A binder for this site on an ASCH domain-containing protein from Rhodobacterales must grip a surface made largely of loops and short stretches of helix. Acidic side chains and exposed backbone lie among scattered nonpolar groups, and any polar group that gives up its water needs a new partner in return.

The target sequence is: MTDHNDNMEDLQVTYPGAGTFKLADTKGRVEHLNRLVAAKQKTATCLPWSEFENDQGALPQKGRCDIIANWDGSPAMVVRTLTVEKIKFRHVTPQLALAEGEDKDIEAWRKRTAKAFGTKGVLDRDTLLVFETFELVEDLSVR

The starting design, a 72-residue minibinder, is: MTLEELVAANGLELNEYTQIDAAGQLRPYFLVARKRARGTTVGSADRDVAVRAAYAVALGMIERHEREAAAR

Structure prediction before any mutation:
Amino acid sequence: MTDHNDNMEDLQVTYPGAGTFKLADTKGRVEHLNRLVAAKQKTATCLPWSEFENDQGALPQKGRCDIIANWDGSPAMVVRTLTVEKIKFRHVTPQLALAEGEDKDIEAWRKRTAKAFGTKGVLDRDTLLVFETFELVEDLSVR
Amino acid sequence: MTLEELVAANGLELNEYTQIDAAGQLRPYFLVARKRARGTTVGSADRDVAVRAAYAVALGMIERHEREAAAR
């Protein structure tokens, strides 16, 4: 373990194969969700399969460490992927939904997710999602 | 079409932030990545290097898409 793991080049040596990703599409949401991951309240995330079907190298991979980015792209945290599932929207369990860390119940999760991925708040119930669970390995923001 | 425009057209974004380089100096760092998915993350302290590397990645994404579409 190196003492300058905030530097992108050093992080990629420490965590070979690590890529970066943002948890949301707006600055405020990225900051909010990053706080939930740092607090170990958010332990899952998902995206539609359409984000990956033409670039399957972008899929999360069980056991790989990757870097959750700040809004400006700088590294915020390192997470290790624990599970990856391709699952229909209608088959997401309450456990997975709640692991995303933002919702009080699965109905709230469905509404937020349909707003995020659907059209006018409607998401086809058979839409495939890539759902991953992860654990926090390192919080780079506590330096 | 500029390289930056081609990169953006393929769902990539350019990020700039400050980090400590190997010599211990605060330097800008330029990172081109997909926003939400991991698959393309290329970076350099030299902006033009990062953008040119991202262009090469974007061309690879297009070639894979065409190959996968043709296999159907």
């Amino acid at each position: 373990m190196t003492d300058h793991n905030d530097n992108m080049e050093d992080l990629q040596v420490t965590y070979p194969g690590a890529g970066t990703f943002k948890l949301a599409d707006t600055k405020g949401r990225v900051e909010h969700l990053n706080r939930l991951v740092a607090a170990k309240q958010k332990t899952a995330t998902c995206l539609p399969w359409s984000e990956f079907e033409n670039d399957q190298g972008a899929l999360p991979q069980k056991g790989r460490c990757d870097i959750i980015a700040n809004w400006d792209g700088s590294p915020a945290m390192v997470v290790r992927t624990l599970t990856v599932e391709k699952i229909k929207f209608r088959h997401v369990t309450p456990q997975l939904a709640l692991a995303e860390g933002e919702d009080k119940d699965i109905e709230a999760w469905r509404k937020r997710t349909a707003k995020a991925f659907g059209t006018k708040g409607v998401l086809d119930r058979d839409t495939l999602l890539v759902f991953e669970t992860f654990e926090l390995v390192e919080d780079l923001s506590v330096r | 079409m500029t390289l930056e425009e081609l990169v953006a057209a393929n769902g990539l974004e350019l990020n700039e932030y400050t980090q400590i380089d190997a010599a211990g100096q605060l330097r800008p760092y330029f990172l081109v990545a997909r926003k939400r998915a991991r698959g393309t993350t290329v970076g350099s302290a030299d902006r033009d290097v990062a953008v040119r590397a991202a262009y090469a990645v974007a061309l690879g994404m297009i070639e894979r898409h065409e190959r996968e579409a043709a296999a159907r």

Every structure and effect on binding described here is computed, not measured. Initially, the binder's first strand runs past target Met8 and the target loop from Asp72 to Pro75, while a basic binder loop, Arg34 to Arg38, meets several target carboxylates. Each trial mutates the best design so far, called the template, and is compared with it.

## Trial 1: Y17F, T18S and H65Y

On the binder's first strand, Tyr17 lies against target Asp72, Gly73, Ser74 and Pro75, while Thr18 has no lasting contact. His65, in the second helix, grazes target Asn54. With Y17F, T18S and H65Y together, predicted affinity increases, and the variant becomes the template.

Phe17 keeps the loop contacts and adds target Met8, whereas Ser18 and Tyr65 have no steady partner. A ring without its hydroxyl may better suit the nonpolar methionine, but no single mutation can be credited.

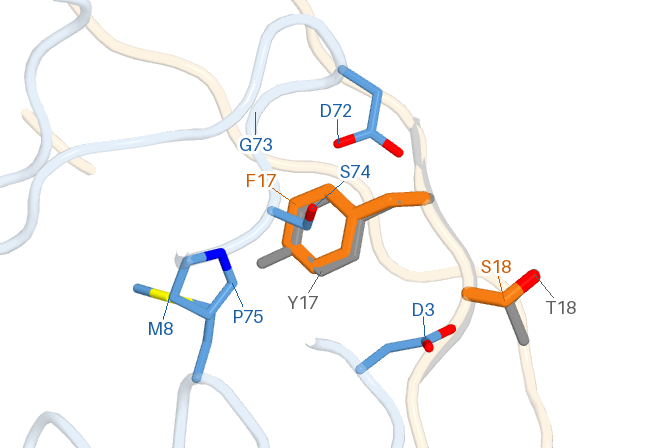
Y17F and T18S, with old side chains in gray and new ones in orange, near target Met8 and Asp72 to Pro75 in blue. Only one of the repeated predictions is pictured each time, with dashes for its possible hydrogen bonds; some don't hold up in repeat predictions, and the text doesn't count them.

## Trial 2: F17M

F17M replaces the ring that rests between target Met8 and the Asp72 to Pro75 loop. It likely makes the binder far looser than the template, which is retained.

The calculation finds no reliable placement for the variant. Methionine is also nonpolar, so this patch probably favors the flat, rigid face of an aromatic ring.

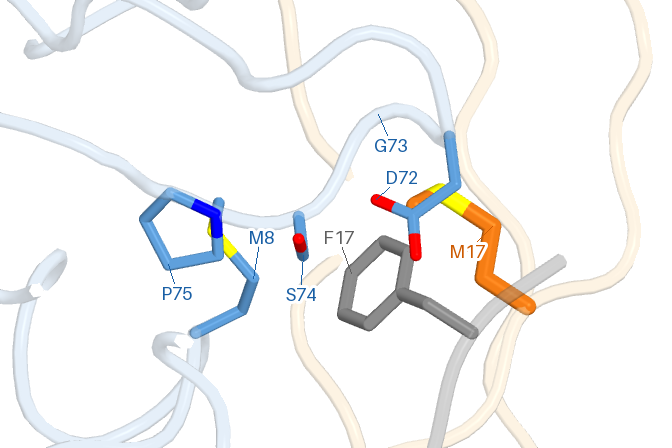
F17M, laid onto the template's pose, with target Met8 and Asp72 to Pro75.

## Trial 3: N15Q

Here N15Q is examined. Asn15, on the first strand, hydrogen bonds to target Lys22 and touches Asp72 and Gly73. Modelled binding is enhanced, and the mutation is carried forward.

Gln15 keeps the Lys22 bond and adds hydrogen bonds to the backbone of target Trp71 and Asp72, presumably because the extra methylene extends its reach. Elsewhere, binder Gly39 pairs with the backbone of target Thr20, binder Thr41 meets target Met8, and binder Arg27 forms a salt bridge with target Glu9. Binder Glu13 and Lys35 lose their bonds to Lys22.

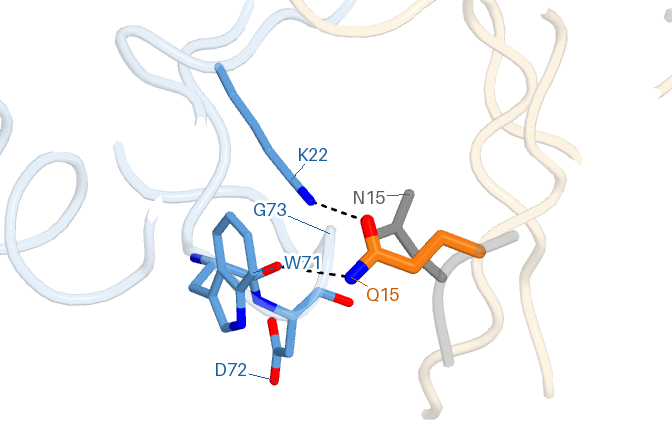
N15Q with target Lys22, Trp71, Asp72 and Gly73.

## Trial 4: R36S, Y55R and Y65F

Arg36, in the binder's basic loop, hydrogen bonds to the backbone of target Leu23 and lies against Ala24, Asp25 and Leu47. In the binder's second helix, Tyr55 has no stable contact, and Tyr65 now touches target Asp55. The variant with R36S, Y55R and Y65F is predicted to bind far worse and is dropped.

No dependable bound arrangement emerges. Serine is probably too short to replace the arginine's contacts, although either helix mutation could contribute.

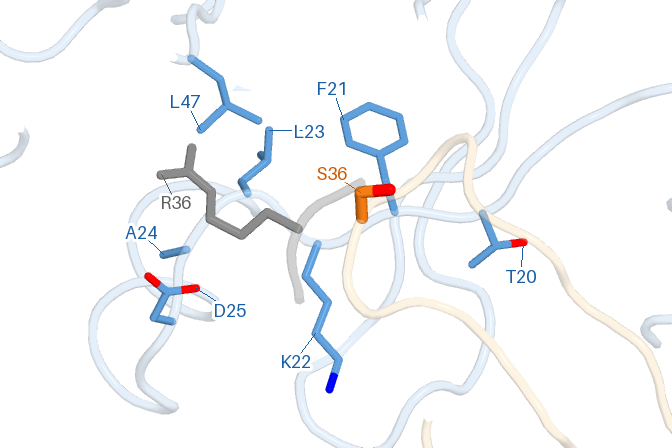
R36S, laid onto the template's pose, with target Thr20 to Asp25 and Leu47.

## Trial 5: E16Y, Y29F and L31I

Glu16, on the first strand, brushes target Asp72. On the second strand, Tyr29 touches target Met8 and Leu31 touches target Thr20. Against the template, E16Y, Y29F and L31I are predicted to leave a much poorer binder, so none is kept.

Tyr16 remains marginal, Phe29 adds target Glu9, and Ile31 adds target Gly73. However, binder Arg36 and Arg38 lose contact with target Asp25 and Pro60, respectively. Strand changes may disturb the loop's seating, but the contacts do not clearly explain so large a loss.

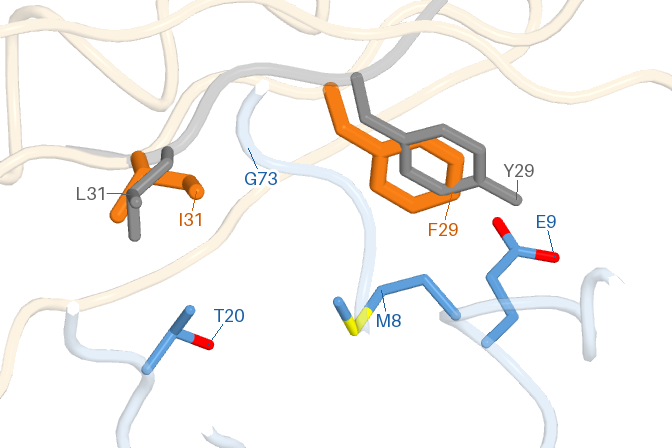
Y29F and L31I with target Met8, Glu9, Thr20 and Gly73.

## Trial 6: R27M

Arg27, on the second strand, lies against target Glu9 and forms a salt bridge with it. With R27M, computed affinity increases, and this variant becomes the template.

Met27 only grazes Glu9. Binder Gln15 gains target Gly73, binder Tyr65 moves from target Asp55 to Asn54, and binder Ala69 also reaches Asn54. An exposed salt bridge often barely repays the cost of shedding water, and releasing this one may let the binder settle more favorably.

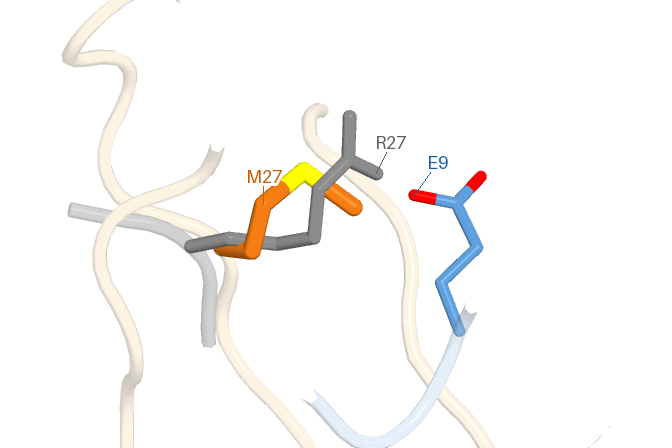
R27M with target Glu9.

## Trial 7: A69R

Ala69, near the end of the second helix, touches target Asn54. A69R likely makes the binder neither tighter nor looser, and the template stands.

Arg69 touches the same asparagine without forming a salt bridge, so its charge apparently adds little. A new contact between binder Ala37 and target Phe52 brings no evident benefit.

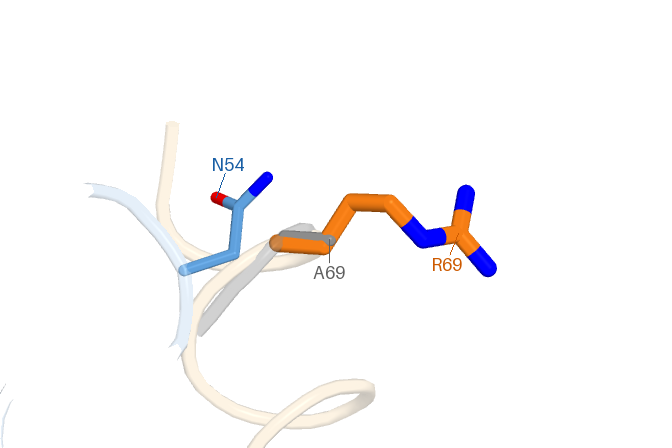
A69R with target Asn54.

## Trial 8: I20T

Here I20T is examined, at a first-strand position with no persistent target contact in the template. Predicted binding is diminished, and Ile20 stays.

The new threonine makes a backbone hydrogen bond with target Met8, but binder Gln19 loses its own bond to that backbone, and binder Thr41 loses its bond to target Gln12. Binder Asp21 also approaches target Glu9. The strand seems to shift, trading established bonds for a new one and some charge repulsion.

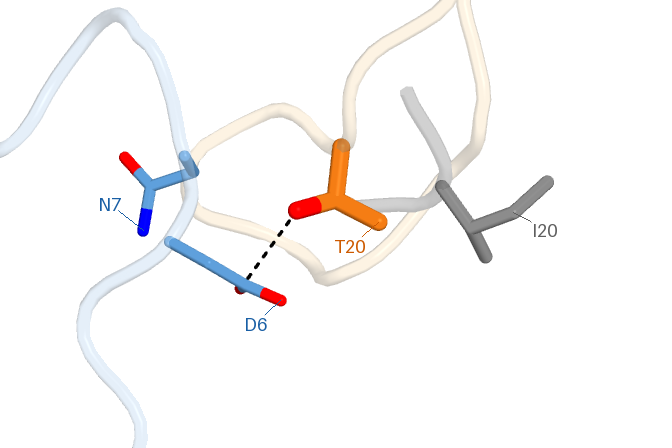
I20T with target Asp6 and Asn7.

## Trial 9: T41L

Thr41, on the third strand, rests against target Met8, and its backbone hydrogen bonds to target Gln12. The T41L variant is expected to bind far worse and is set aside.

It cannot be placed on the target with confidence. Leucine may be too bulky here, and it lacks both the hydroxyl and the strand-favoring beta branch of threonine.

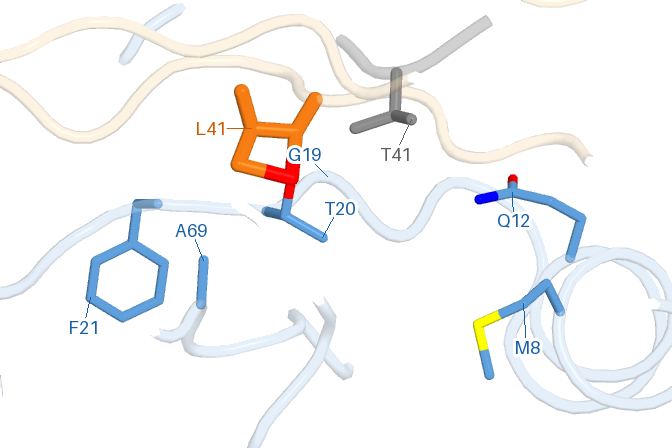
T41L with target Met8, Gln12 and Gly19 to Phe21.

## Trial 10: A9R

Ala9, in the binder's first helix, has no regular target partner. Against the template, A9R is predicted to leave binding essentially unchanged, and it is not adopted.

Arg9 finds no partner either. A positive charge seems to offer little at a distance, even against an acidic site.

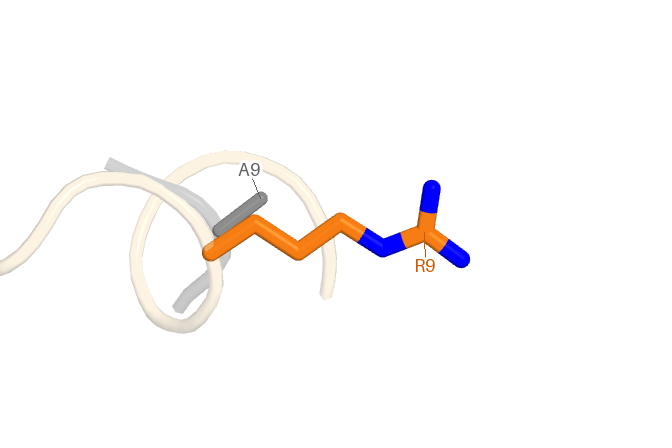
A9R, with no target residue close enough to be drawn.

## Trial 11: E13D

Glu13, on the first strand, once paired with target Lys22 but has no steady contact in the template. With E13D, predicted affinity falls sharply, so Glu13 is retained.

The variant has no trustworthy bound model, and the contacts do not explain why. Aspartate is less suited to strands than glutamate, so an effect on the binder's own structure is possible.

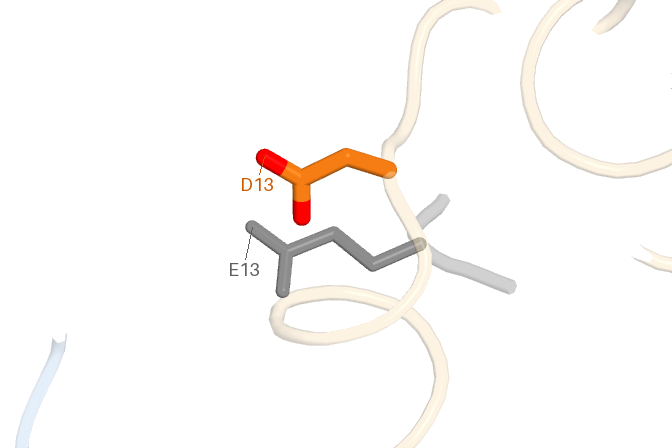
E13D, laid onto the template's pose, with no target residue near enough to be drawn.

## Trial 12: I20T, M27R and A69R

Binder Ile20 has no lasting contact, Met27 skims target Glu9, and Ala69 touches target Asn54. Combining I20T, M27R and A69R likely makes a far looser binder, and the template is unchanged.

None of the new residues holds a target contact, and binder Arg64 leaves target Gly57. I20T was unfavorable alone and M27R reverses an earlier gain, so their costs plausibly accumulate.

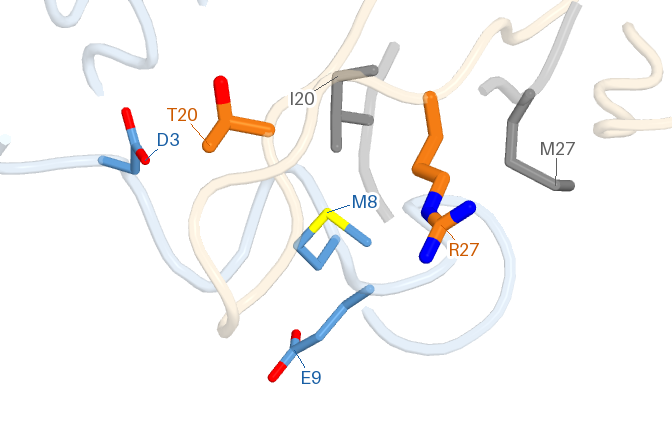
I20T and M27R with target Asp3, Met8 and Glu9.

## Trial 13: T41M

Here T41M is examined, putting a long, flexible side chain where threonine meets target Met8 and Gln12. Computed binding is greatly diminished, and the mutation is discarded.

Met41 keeps the backbone bond to Gln12 but lies against target Thr20 instead of Met8. Binder Gln19 also loses its hydrogen bond to the Met8 backbone. Together with T41L, this suggests that larger nonpolar residues fit poorly where the compact threonine sits.

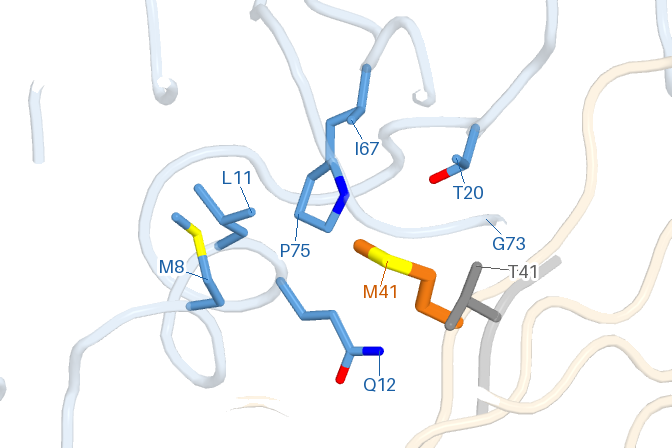
T41M among target residues including Met8, Gln12 and Thr20.

## Trial 14: Q15N, M27R and A69R

Binder Gln15 hydrogen bonds to target Lys22 and the backbone of Trp71 and Asp72. Binder Met27 brushes target Glu9, and Ala69 meets target Asn54. The variant with Q15N, M27R and A69R binds far worse in the model and is not kept.

Asn15 retains Lys22 but loses the backbone bonds, and neither arginine finds a stable partner. Binder Glu13 regains its salt bridge, while Gly39 and Thr41 lose their contacts. Undoing two earlier gains probably accounts for the loss, since A69R alone was neutral.

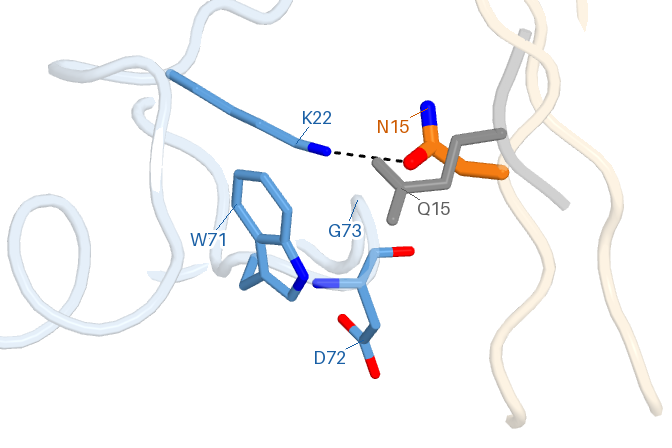
Q15N with target Lys22 and Trp71 to Gly73.

## Trial 15: R64Y

Binder Arg64, in the second helix, forms a salt bridge with target Asp55 and lies against Gly57. R64Y is predicted to leave a much poorer binder than the template, which stands.

Tyr64 still touches Gly57 but cannot supply the charge, and binder Tyr65, Glu68 and Ala69 all lose contact with target Asn54. Unlike the salt bridge at position 27, this one appears to hold its neighbors in a useful position.

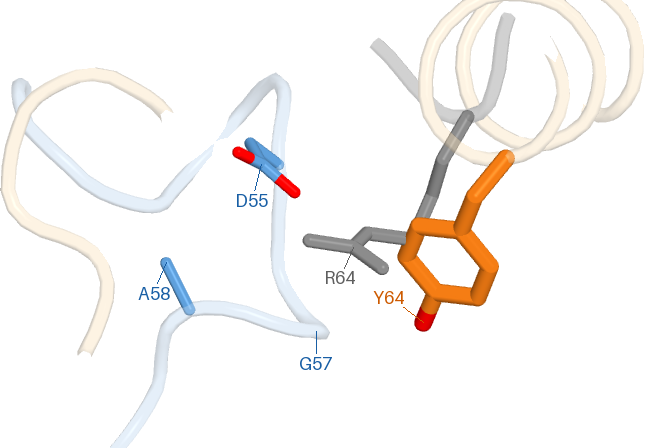
R64Y with target Asp55, Gly57 and Ala58.

## Trial 16: Y65H

Tyr65, in the second helix, rests against target Asn54. With Y65H, which restores the starting residue, affinity is expected to stay about the same. The template keeps tyrosine.

His65 also touches Asn54, suggesting that either flat ring serves. This hints that the gain in trial 1 came from the strand mutations, although the background has since changed.

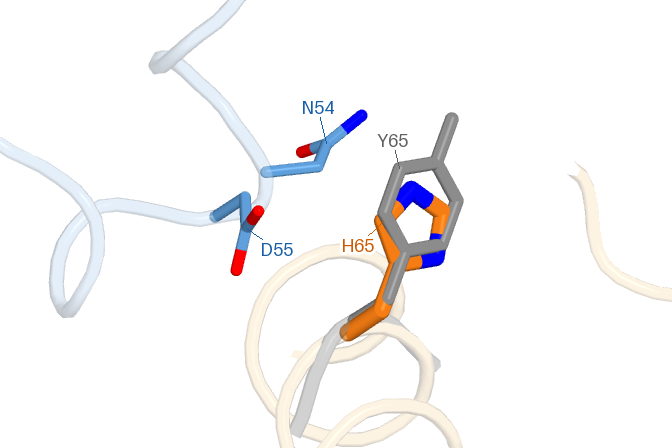
Y65H with target Asn54 and Asp55.

## Trial 17: Y65L

Y65L replaces the same ring beside target Asn54 with a branched aliphatic group. It likely makes the binder looser and is not carried forward.

Leu65 meets target Asp55 instead, binder Ala69 loses Asn54, and binder Glu68 sits close to the like charge of Asp55. A planar side chain may seat the helix better against the asparagine's amide.

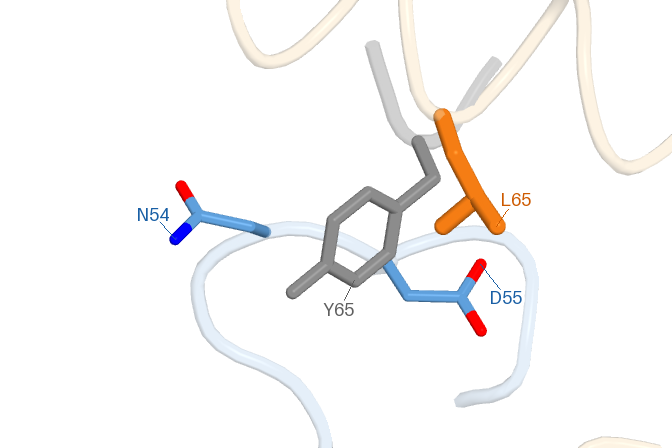
Y65L with target Asn54 and Asp55.

## Trial 18: M27R, G60A and A69R

Here M27R, G60A and A69R are examined together. Binder Met27 grazes target Glu9, Gly60 in the second helix has no consistent contact, and Ala69 touches target Asn54. Predicted binding is greatly diminished, and the template is retained.

No convincing bound pose is found. Restoring Arg27 probably costs something, and a methyl group at position 60 might crowd the binder's fold, but these effects are not separated.

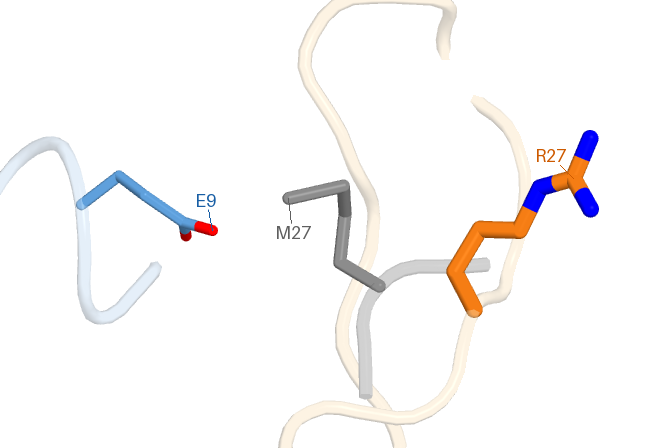
M27R with target Glu9.

## What the target wants

The best design is the template established in trial 6, carrying N15Q, Y17F, T18S, R27M and H65Y. It is predicted to bind far better than the starting design, and its interface is modelled with confidence.

Its sequence is: MTLEELVAANGLELQEFSQIDAAGQLMPYFLVARKRARGTTVGSADRDVAVRAAYAVALGMIERYEREAAAR

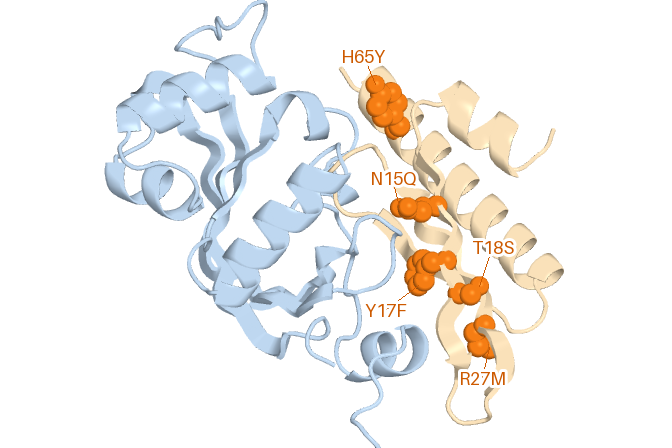
The final complex, with the target in pale blue, the binder in pale orange, and side chains that differ from the start as orange spheres.

On the binder's strands, the predictions favor glutamine at position 15, long enough to reach the backbone of target Trp71 and Asp72, and an aromatic ring at 17, against target Met8 and Gly73 to Pro75. They favor a compact threonine at 41, near the backbone bond between binder Gly39 and target Thr20, and methionine over arginine at 27.

Positive charge appears useful at specific places. In the binder's loop, Arg34 pairs with target Asp55, Arg36 bonds to the backbone of target Leu23, and Arg38 pairs with target Asp66 and Glu132, although none was mutated alone. On the second helix, the predictions favor arginine at 64 for target Asp55 and a flat ring, tyrosine or histidine, at 65 for target Asn54.

They disfavor methionine at 17, larger nonpolar residues at 41, tyrosine at 64 and leucine at 65, and they show no gain from extra arginines at 9 or 69. They also favor keeping binder Glu13 and Ile20, strand residues with no steady target contact where even modest substitutions weaken predicted binding.